The target is a blue (type 1) copper domain-containing protein from Halobacteria.

Target sequence: MSNTLADLRTTRRAYLKAAGAVTLGLSVLAGCSARGAPDSPSGPLLASEPAYGDWFSGVDAYEGTFDMREQSSVTVTVGAKDRMGYFSFDPAAVAVSPGTTITWEWSGEGGGHDVVELDGRFSSGALADHAGHTFSHVFDDPGIYPYYCTPHRAMGMRGAVYVLA

Starting minibinder: EIKRVDEENLILEVRVGKRRYRLESEPSKRTPPNRESFKQILEMARKGKMEQVELIFEMFRREYEKSKNPEKFPFGGFKVEELEEQ

A model of the two together, with the target as the first chain:
């Protein structure tokens, strides 16, 4: 879990850069998780889910879209624990404002992982399998950005970024 | 229990309790990513992690059903079938 300074988000045209990053992290010693065990950001879910279609059908890691629009940066774990092993993104779905940086951080579990956006809008490159590997992307344009791990897509290793004002 | 392995053609047959399964890949889907996931599933089966293997097979079964509408669900790498007892 990371702590960062709170920062005001710039809401003007997506070209203004945020100074600093805010990560909402909740680490709970109990080892249980309503999403609250040793976890990255928590916060309210969006009141209304965007149109993901069947992207998350059967994906247990998907518990709704976490509303992270007040944060200039968000961390997503690559290779989070699930019932099949370590084949999840956590959180699976996040909503952010234009200009937000999302950083994917590998847990080092579950073998090789990557982060590949469905329409090729971003990709982490070669598979990585060690803890602490990271990939970051700045999201400037509104829209839905579904993404997956290439070898584990059919096992339900899918996520989404929903960018909206 | 593993009953058949064909790593070149990505075929795995297992028995879990009374149930028998065959996982297989279409030839066009014998891609490097699918070979990686097959290798991991096989390793899990060899280590006796059959509960996890069965959960993965259920996900593959769901994905296969979606792929019957390829215009809407183009992804499909593995088919999982439950076999009759022999």
């Amino acid at each position: 879990m990371s702590n960062t300074l709170a920062d005001l988000r710039t809401t003007r045209r997506a070209y203004l850069k945020a100074a600093g990053a805010v990560t909402l992290g909740l680490s709970v010693l109990a080892g249980c998780s309503a999403r609250g065990a040793p976890d990255s950001p928590s916060g309210p879910l969006l009141a209304s889910e965007p149109a993901y279609g069947d992207w998350f059908s059967g994906v247990d890691a998907y518990e709704g879209t976490f509303d992270m629009r007040e944060q200039s940066s968000v961390t997503v774990t690559v290779g989070a624990k699930d019932r099949m092993g370590y084949f999840s993104f956590d959180p699976a779905a996040v909503a952010v404002s234009p200009g937000t940086t999302i950083t994917w951080e590998w847990s080092g579990e579950g073998g090789g992982h990557d982060v590949v956006e469905l329409d090729g809008r971003f990709s982490s490159g070669a598979l990585a399998d060690h803890a602490g590997h990271t990939f970051s992307h700045v999201f400037d344009d509104p829209g839905i950005y579904p993404y997956y791990c290439t070898p584990h897509r059919a096992m339900g290793m899918r996520g989404a970024v929903y960018v909206l004002a | 229990e593993i009953k058949r392995v064909d790593e070149e053609n990505l075929i795995l047959e297992v028995r879990v309790g009374k149930r028998r399964y065959r996982l297989e890949s279409e030839p066009s889907k014998r891609t490097p990513p699918n070979r990686e996931s097959f290798k991991q599933i096989l390793e899990m089966a060899r280590k006796g992690k059959m509960e996890q293997v069965e959960l993965i097979f259920e996900m593959f079964r769901r994905e296969y059903e979606k792929s019957k509408n390829p215009e809407k669900f183009p992804f499909g790498g593995f088919k999982v079938e439950e076999l009759e007892e022999q």

All structures and binding outcomes here are computed predictions, not measurements.

Does F73N compromise binding relative to the template, the best design so far?

Result: Yes, predicted binding falls sharply. The binder's F73 sits in a loop and rests against target D54. With the smaller, polar asparagine, the binder cannot be placed with confidence. Losing the ring's contact may matter in this setting, but there is no reliable structure to confirm it.

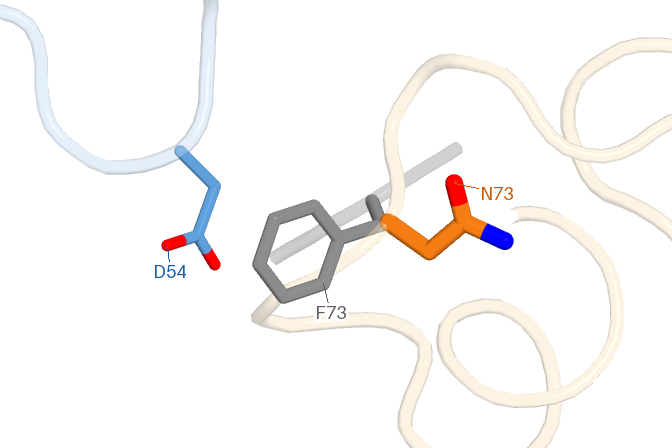
F73N near target D54, with the old side chain gray, the new one orange and target residues blue, as in all close-ups. In every panel, a dashed line is a polar contact in that particular model; some don't hold up in repeat predictions, and the text doesn't count them.

Does F73Y give the target a stronger partner than the template?

Result: No, the prediction is for a roughly equivalent one. Tyrosine keeps the ring against target D54 and adds a hydrogen bond to it, while the binder's N34 bonds to the backbone of target P151. However, binder P33 leaves target T150 and P151, and binder K66 loses its bond to the D54 backbone. Gains and losses may cancel, and the starting design remains the template.

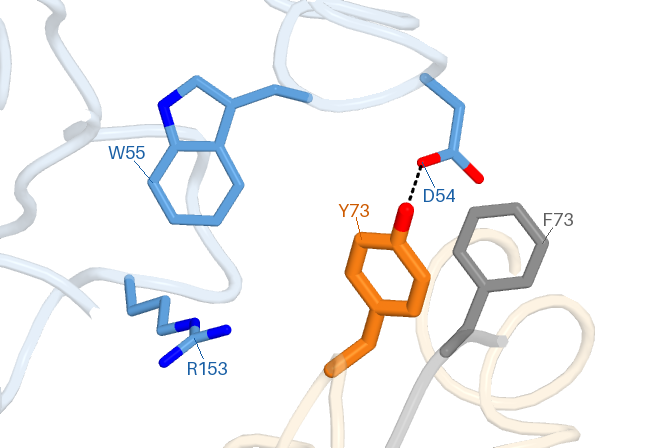
F73Y with target D54, W55 and R153.

How does M59K alter the interaction with the target?

Result: The predicted interaction is enhanced. In the binder's second helix, M59 lies against target G58, M84 and M155. Lysine's long carbon chain still touches both methionines, and it adds a salt bridge to target D60 and a hydrogen bond to the G58 backbone. That pairing of a greasy stem with a charged tip probably explains the gain. Binder K66 and F73 loosen from target D54, with K66 bonding to target S57 instead. M59K joins the template.

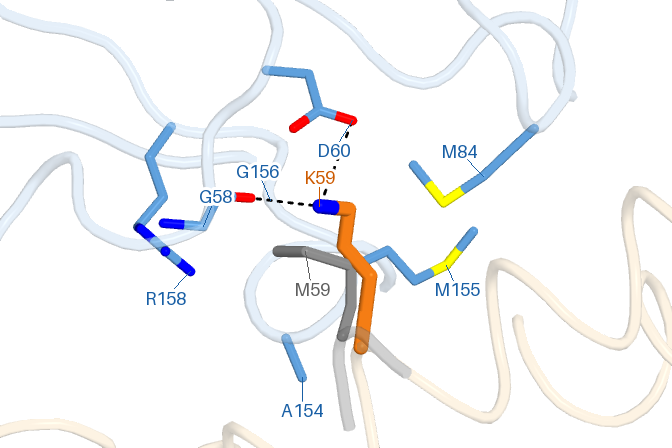
M59K among target G58, D60, M84 and M155.

What is L55I+K59R likely to do to binding?

Result: It is predicted to diminish it greatly. Both positions are in the second helix. I55 keeps leucine's contact with target R83 and adds M84. R59 preserves the bridge to target D60 but lies near the like charge of R83. Elsewhere, binder E36 loses target P151 and binder F75 loses R153. A bulkier arginine or a helix-disfavoring isoleucine could be responsible, and neither is kept.

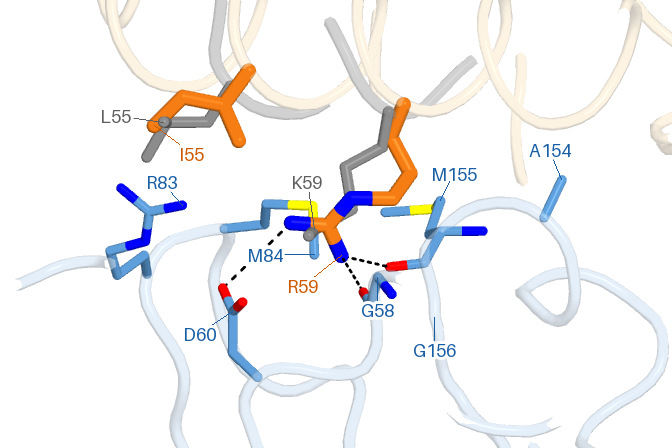
L55I+K59R with target G58, D60, R83, M84 and M155.

If the template acquires G76N, which way does binding move?

Result: Downward, the prediction says. Glycine in this binder loop only grazes target A154. Asparagine makes fuller contact there, but its neighbor F75 loses target R153. The loop may depend on glycine's flexibility, so G76 stays.

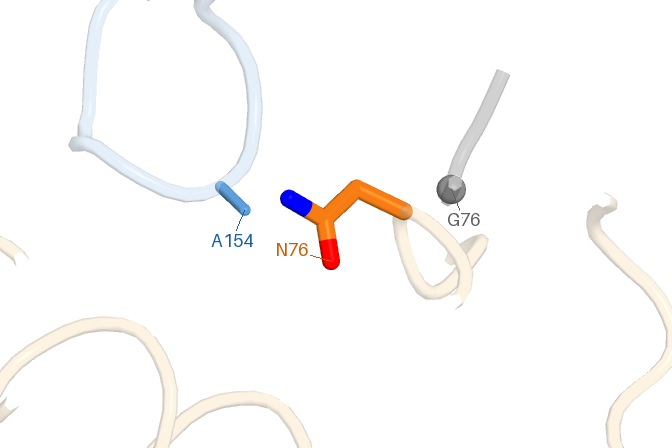
G76N beside target A154.

Should F73N+F75A go into an affinity-maturation round?

Result: Yes, it boosts predicted binding. In this template, the loop residue F73 only brushes target D54 and R158, and N73 has no lasting contact. A75 touches target R153, as the phenylalanine does. These contacts do not explain the gain. F73N fares badly in the starting design, so its effect seems to depend on context, perhaps K59 or A75. Both replacements carry forward.

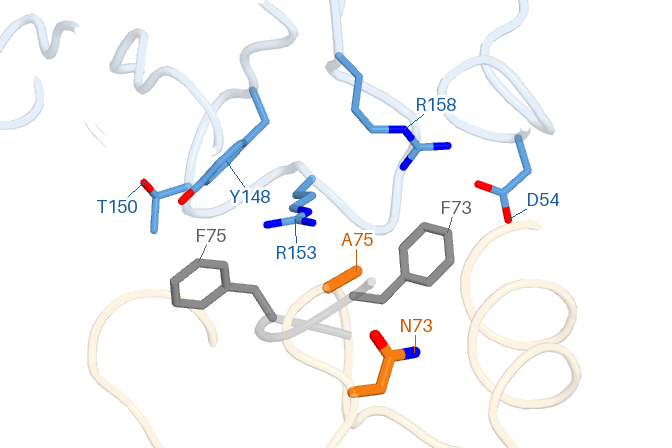
F73N+F75A near target D54, R153 and R158.

Does E36D+M44F compromise binding relative to the template?

Result: Yes, severely, according to the prediction. In the binder's first helix, the shorter D36 touches target T150 in place of P151, while F44 meets target F87 as methionine does. The binder settles into a different position and makes some new contacts, but its Q40 loses a hydrogen bond to the backbone of target G110 and its Q52 leaves target M84. Either replacement could drive this, and the template is unchanged.

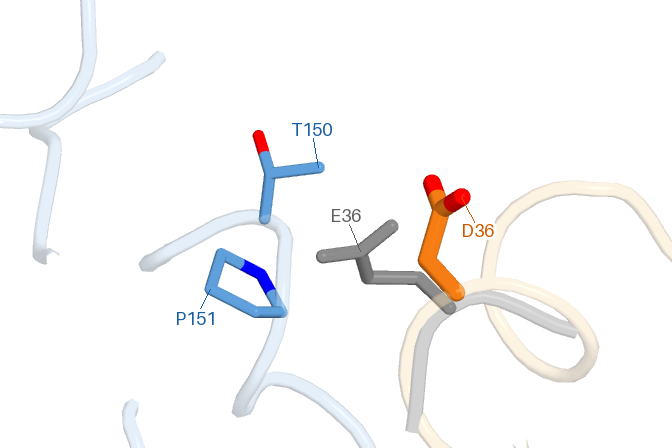
E36D with target T150 and P151, the old binder laid onto the new pose.

Does S25V+E36R give the target a stronger partner?

Result: Yes, a stronger one is predicted. Position 25, in a binder strand, has no persistent target contact as serine or valine. At position 36, glutamate touches target P151, whereas the longer arginine reaches L127. Binder Q40 also gains target F87, and binder A75 and F78 gain A154. Arginine's reach may improve the seating, though valine could help by steadying its strand. Both enter the template.

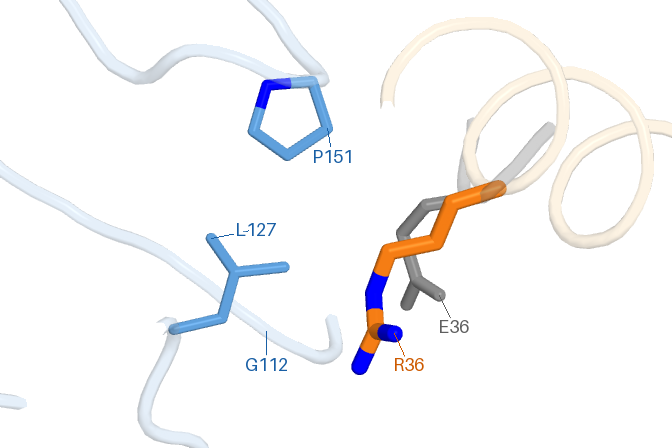
E36R with target G112, L127 and P151.

How does P33W+Q40L alter the interaction?

Result: The modelled interaction is greatly diminished. In the first helix, W33 keeps proline's contact with target T150 and adds R153. Q40 touches target F87 and hydrogen-bonds to H152 and the G110 backbone. Leucine cannot make such bonds and rests against target P151 instead. The binder moves, and its R36 loses target L127. Removing the polar anchor is a plausible cause, though tryptophan's bulk may contribute. Neither is kept.

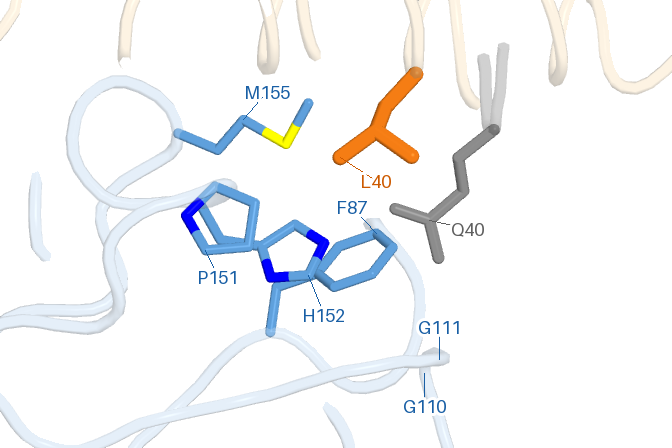
Q40L among target F87, G110, P151 and H152.

What is K59E+R62Y likely to do to binding?

Result: It is expected to weaken it drastically. In the template's second helix, K59 bridges to target D60 and R62 rests against target G58. The candidate has no dependable bound structure. Glutamate would put a negative charge beside D60, a likely source of repulsion, but the tyrosine's share is unknown. The template stands.

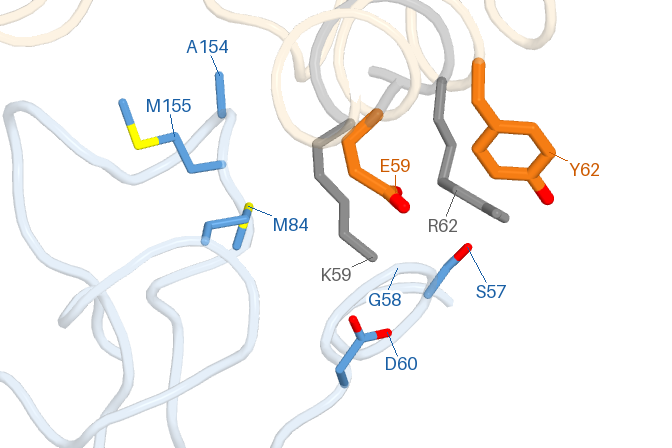
K59E+R62Y laid onto the earlier design's pose, with target G58, D60, M84 and M155.

If the template acquires Q52Y+I56Y, which way does binding move?

Result: Steeply downward, in the prediction. These second-helix positions keep their partners, 52 touching target M84 and 56 touching M84 and M155. Yet the binder is repositioned: its R36 leaves target L127, and its Q40 loses F87 and the bond to G110. The rings together may be too bulky for this methionine patch, and the pair is dropped.

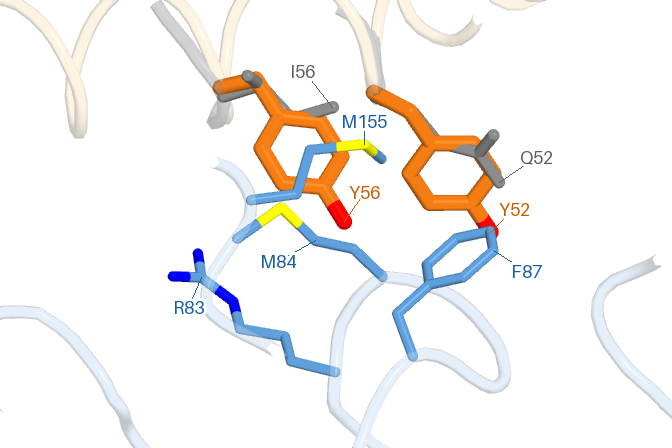
Q52Y+I56Y with target M84, F87 and M155, the old binder laid onto the new pose.

Should E63Q+F78R go into an affinity-maturation round?

Result: No, it badly undermines predicted binding. Binder E63, in the second helix, forms a salt bridge with target R158 and touches A154. Binder F78, in a strand, also touches A154. The candidate yields no trustworthy placement. It removes a negative charge and adds a positive one near target R153 and R158, which is plausibly unfavorable, though the two effects cannot be separated.

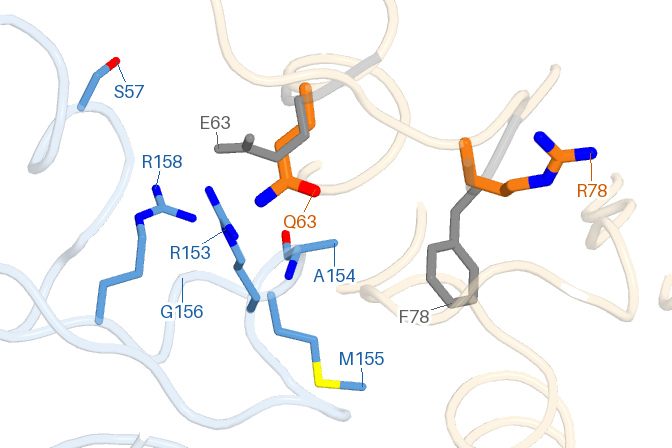
E63Q+F78R laid onto the earlier design's pose, with target R153, A154 and R158.

Does S37D compromise binding relative to the template?

Result: Yes, the computed loss is large. Binder S37, in the first helix, hydrogen-bonds to the backbone of target P151. With aspartate, the docking becomes uncertain. Proline's backbone can only accept a hydrogen bond, and a charged aspartate cannot donate one, which probably makes it a poor fit. Serine stays.

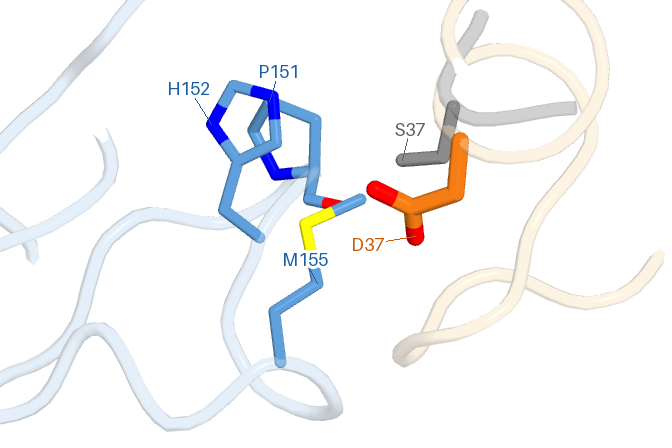
S37D laid onto the earlier design's pose, with target P151, H152 and M155.

Does Q40H+E63L give the target a stronger partner?

Result: No, a much weaker one is predicted. H40 keeps the contact with target F87 and the hydrogen bond to H152, but not the bond to G110. L63 gives up target A154 and the R158 salt bridge, touching G58 instead. Both helices thus lose a polar link, and either loss could matter. The pair is set aside.

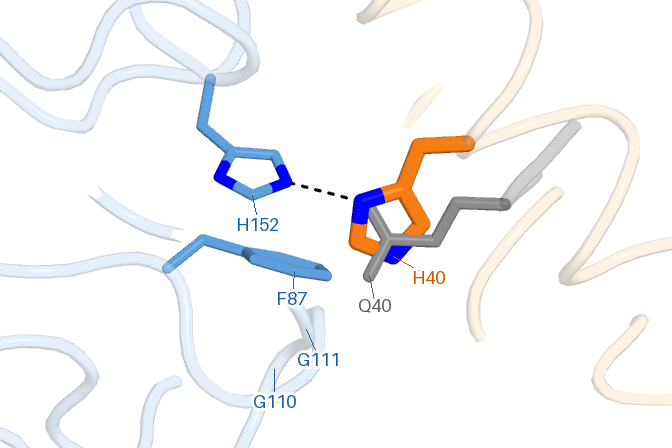
Q40H with target F87, G110, G111 and H152.

How does E63L alone alter the interaction?

Result: The predicted interaction is greatly diminished. Leucine only skims target S57 and G58, with no bridge to R158. Binder I41 also loses target M155, and binder A75 loses R153. This replacement suffices for a large drop, so the previous candidate says little about histidine at 40. Both candidates, like the one with E63Q, suggest that the negative charge matters. E63 stays.

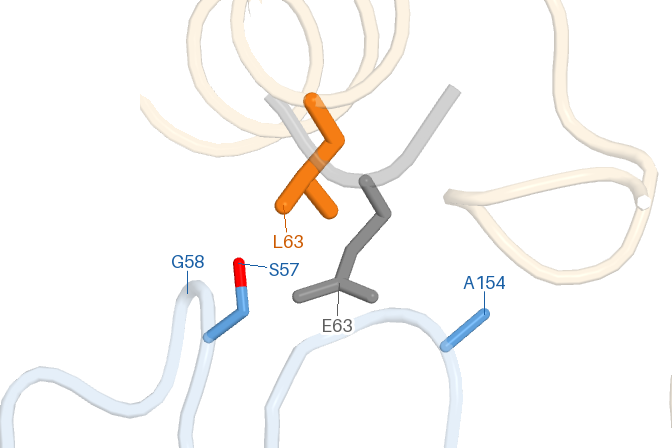
E63L with target S57, G58 and A154, the old binder laid onto the new pose.

What is P33E+F60L likely to do to binding?

Result: It is predicted to diminish it. E33, in the first helix, keeps target T150 and adds P151. In the second helix, F60 covers target A154 and M155, but the smaller leucine reaches only A154. Binder I41 loses target M155 too, and binder F78 loses A154. Thinner hydrophobic packing is a reasonable explanation, although the glutamate may share the blame. Neither is adopted.

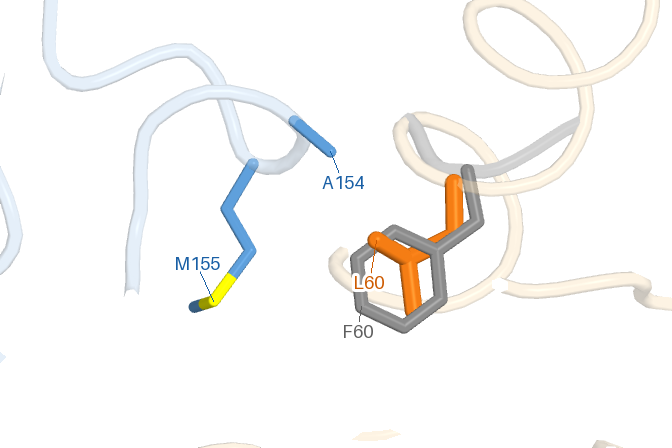
F60L beside target A154 and M155.

The best design overall carries S25V+E36R+M59K+F73N+F75A. Its interface is modelled with confidence, and its predicted binding is far better than that of the start.

Final sequence: EIKRVDEENLILEVRVGKRRYRLEVEPSKRTPPNRRSFKQILEMARKGKMEQVELIFEKFRREYEKSKNPEKNPAGGFKVEELEEQ

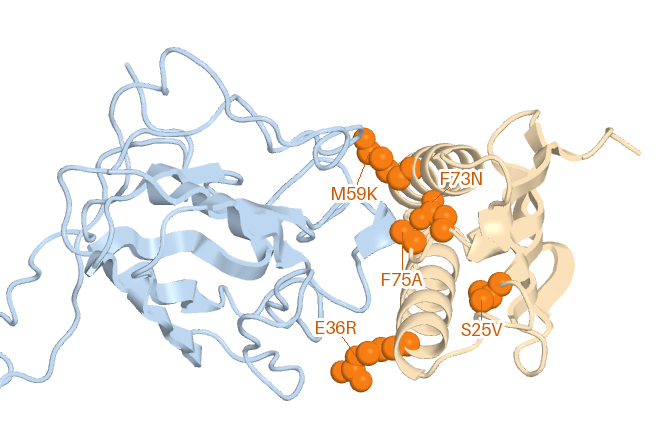
The final complex, with the target pale blue, the binder pale orange and side chains that differ from the start as orange spheres.

For this target, the predictions favor a hydrophobic center framed by well-matched polar groups. Binder I41, I56, F60 and F78 cover the patch formed by target M84, A154 and M155. Beside it, the best-supported choices are lysine at binder position 59, pairing with target D60, and glutamate at 63, pairing with target R158. The first helix seems to need a small hydrogen-bond donor at 37 for the backbone of target P151, and does well with glutamine at 40 for target G110 and H152. Arginine at 36 and the smaller loop residues N73 and A75 are favored too, though each arrives as part of a pair.

The predictions argue against aspartate at binder position 37, leucine at 63 and asparagine in place of G76. With less certainty, since they come from paired replacements, they also disfavor an acid at 59, leucine at 40 or 60, and tyrosines at both 52 and 56.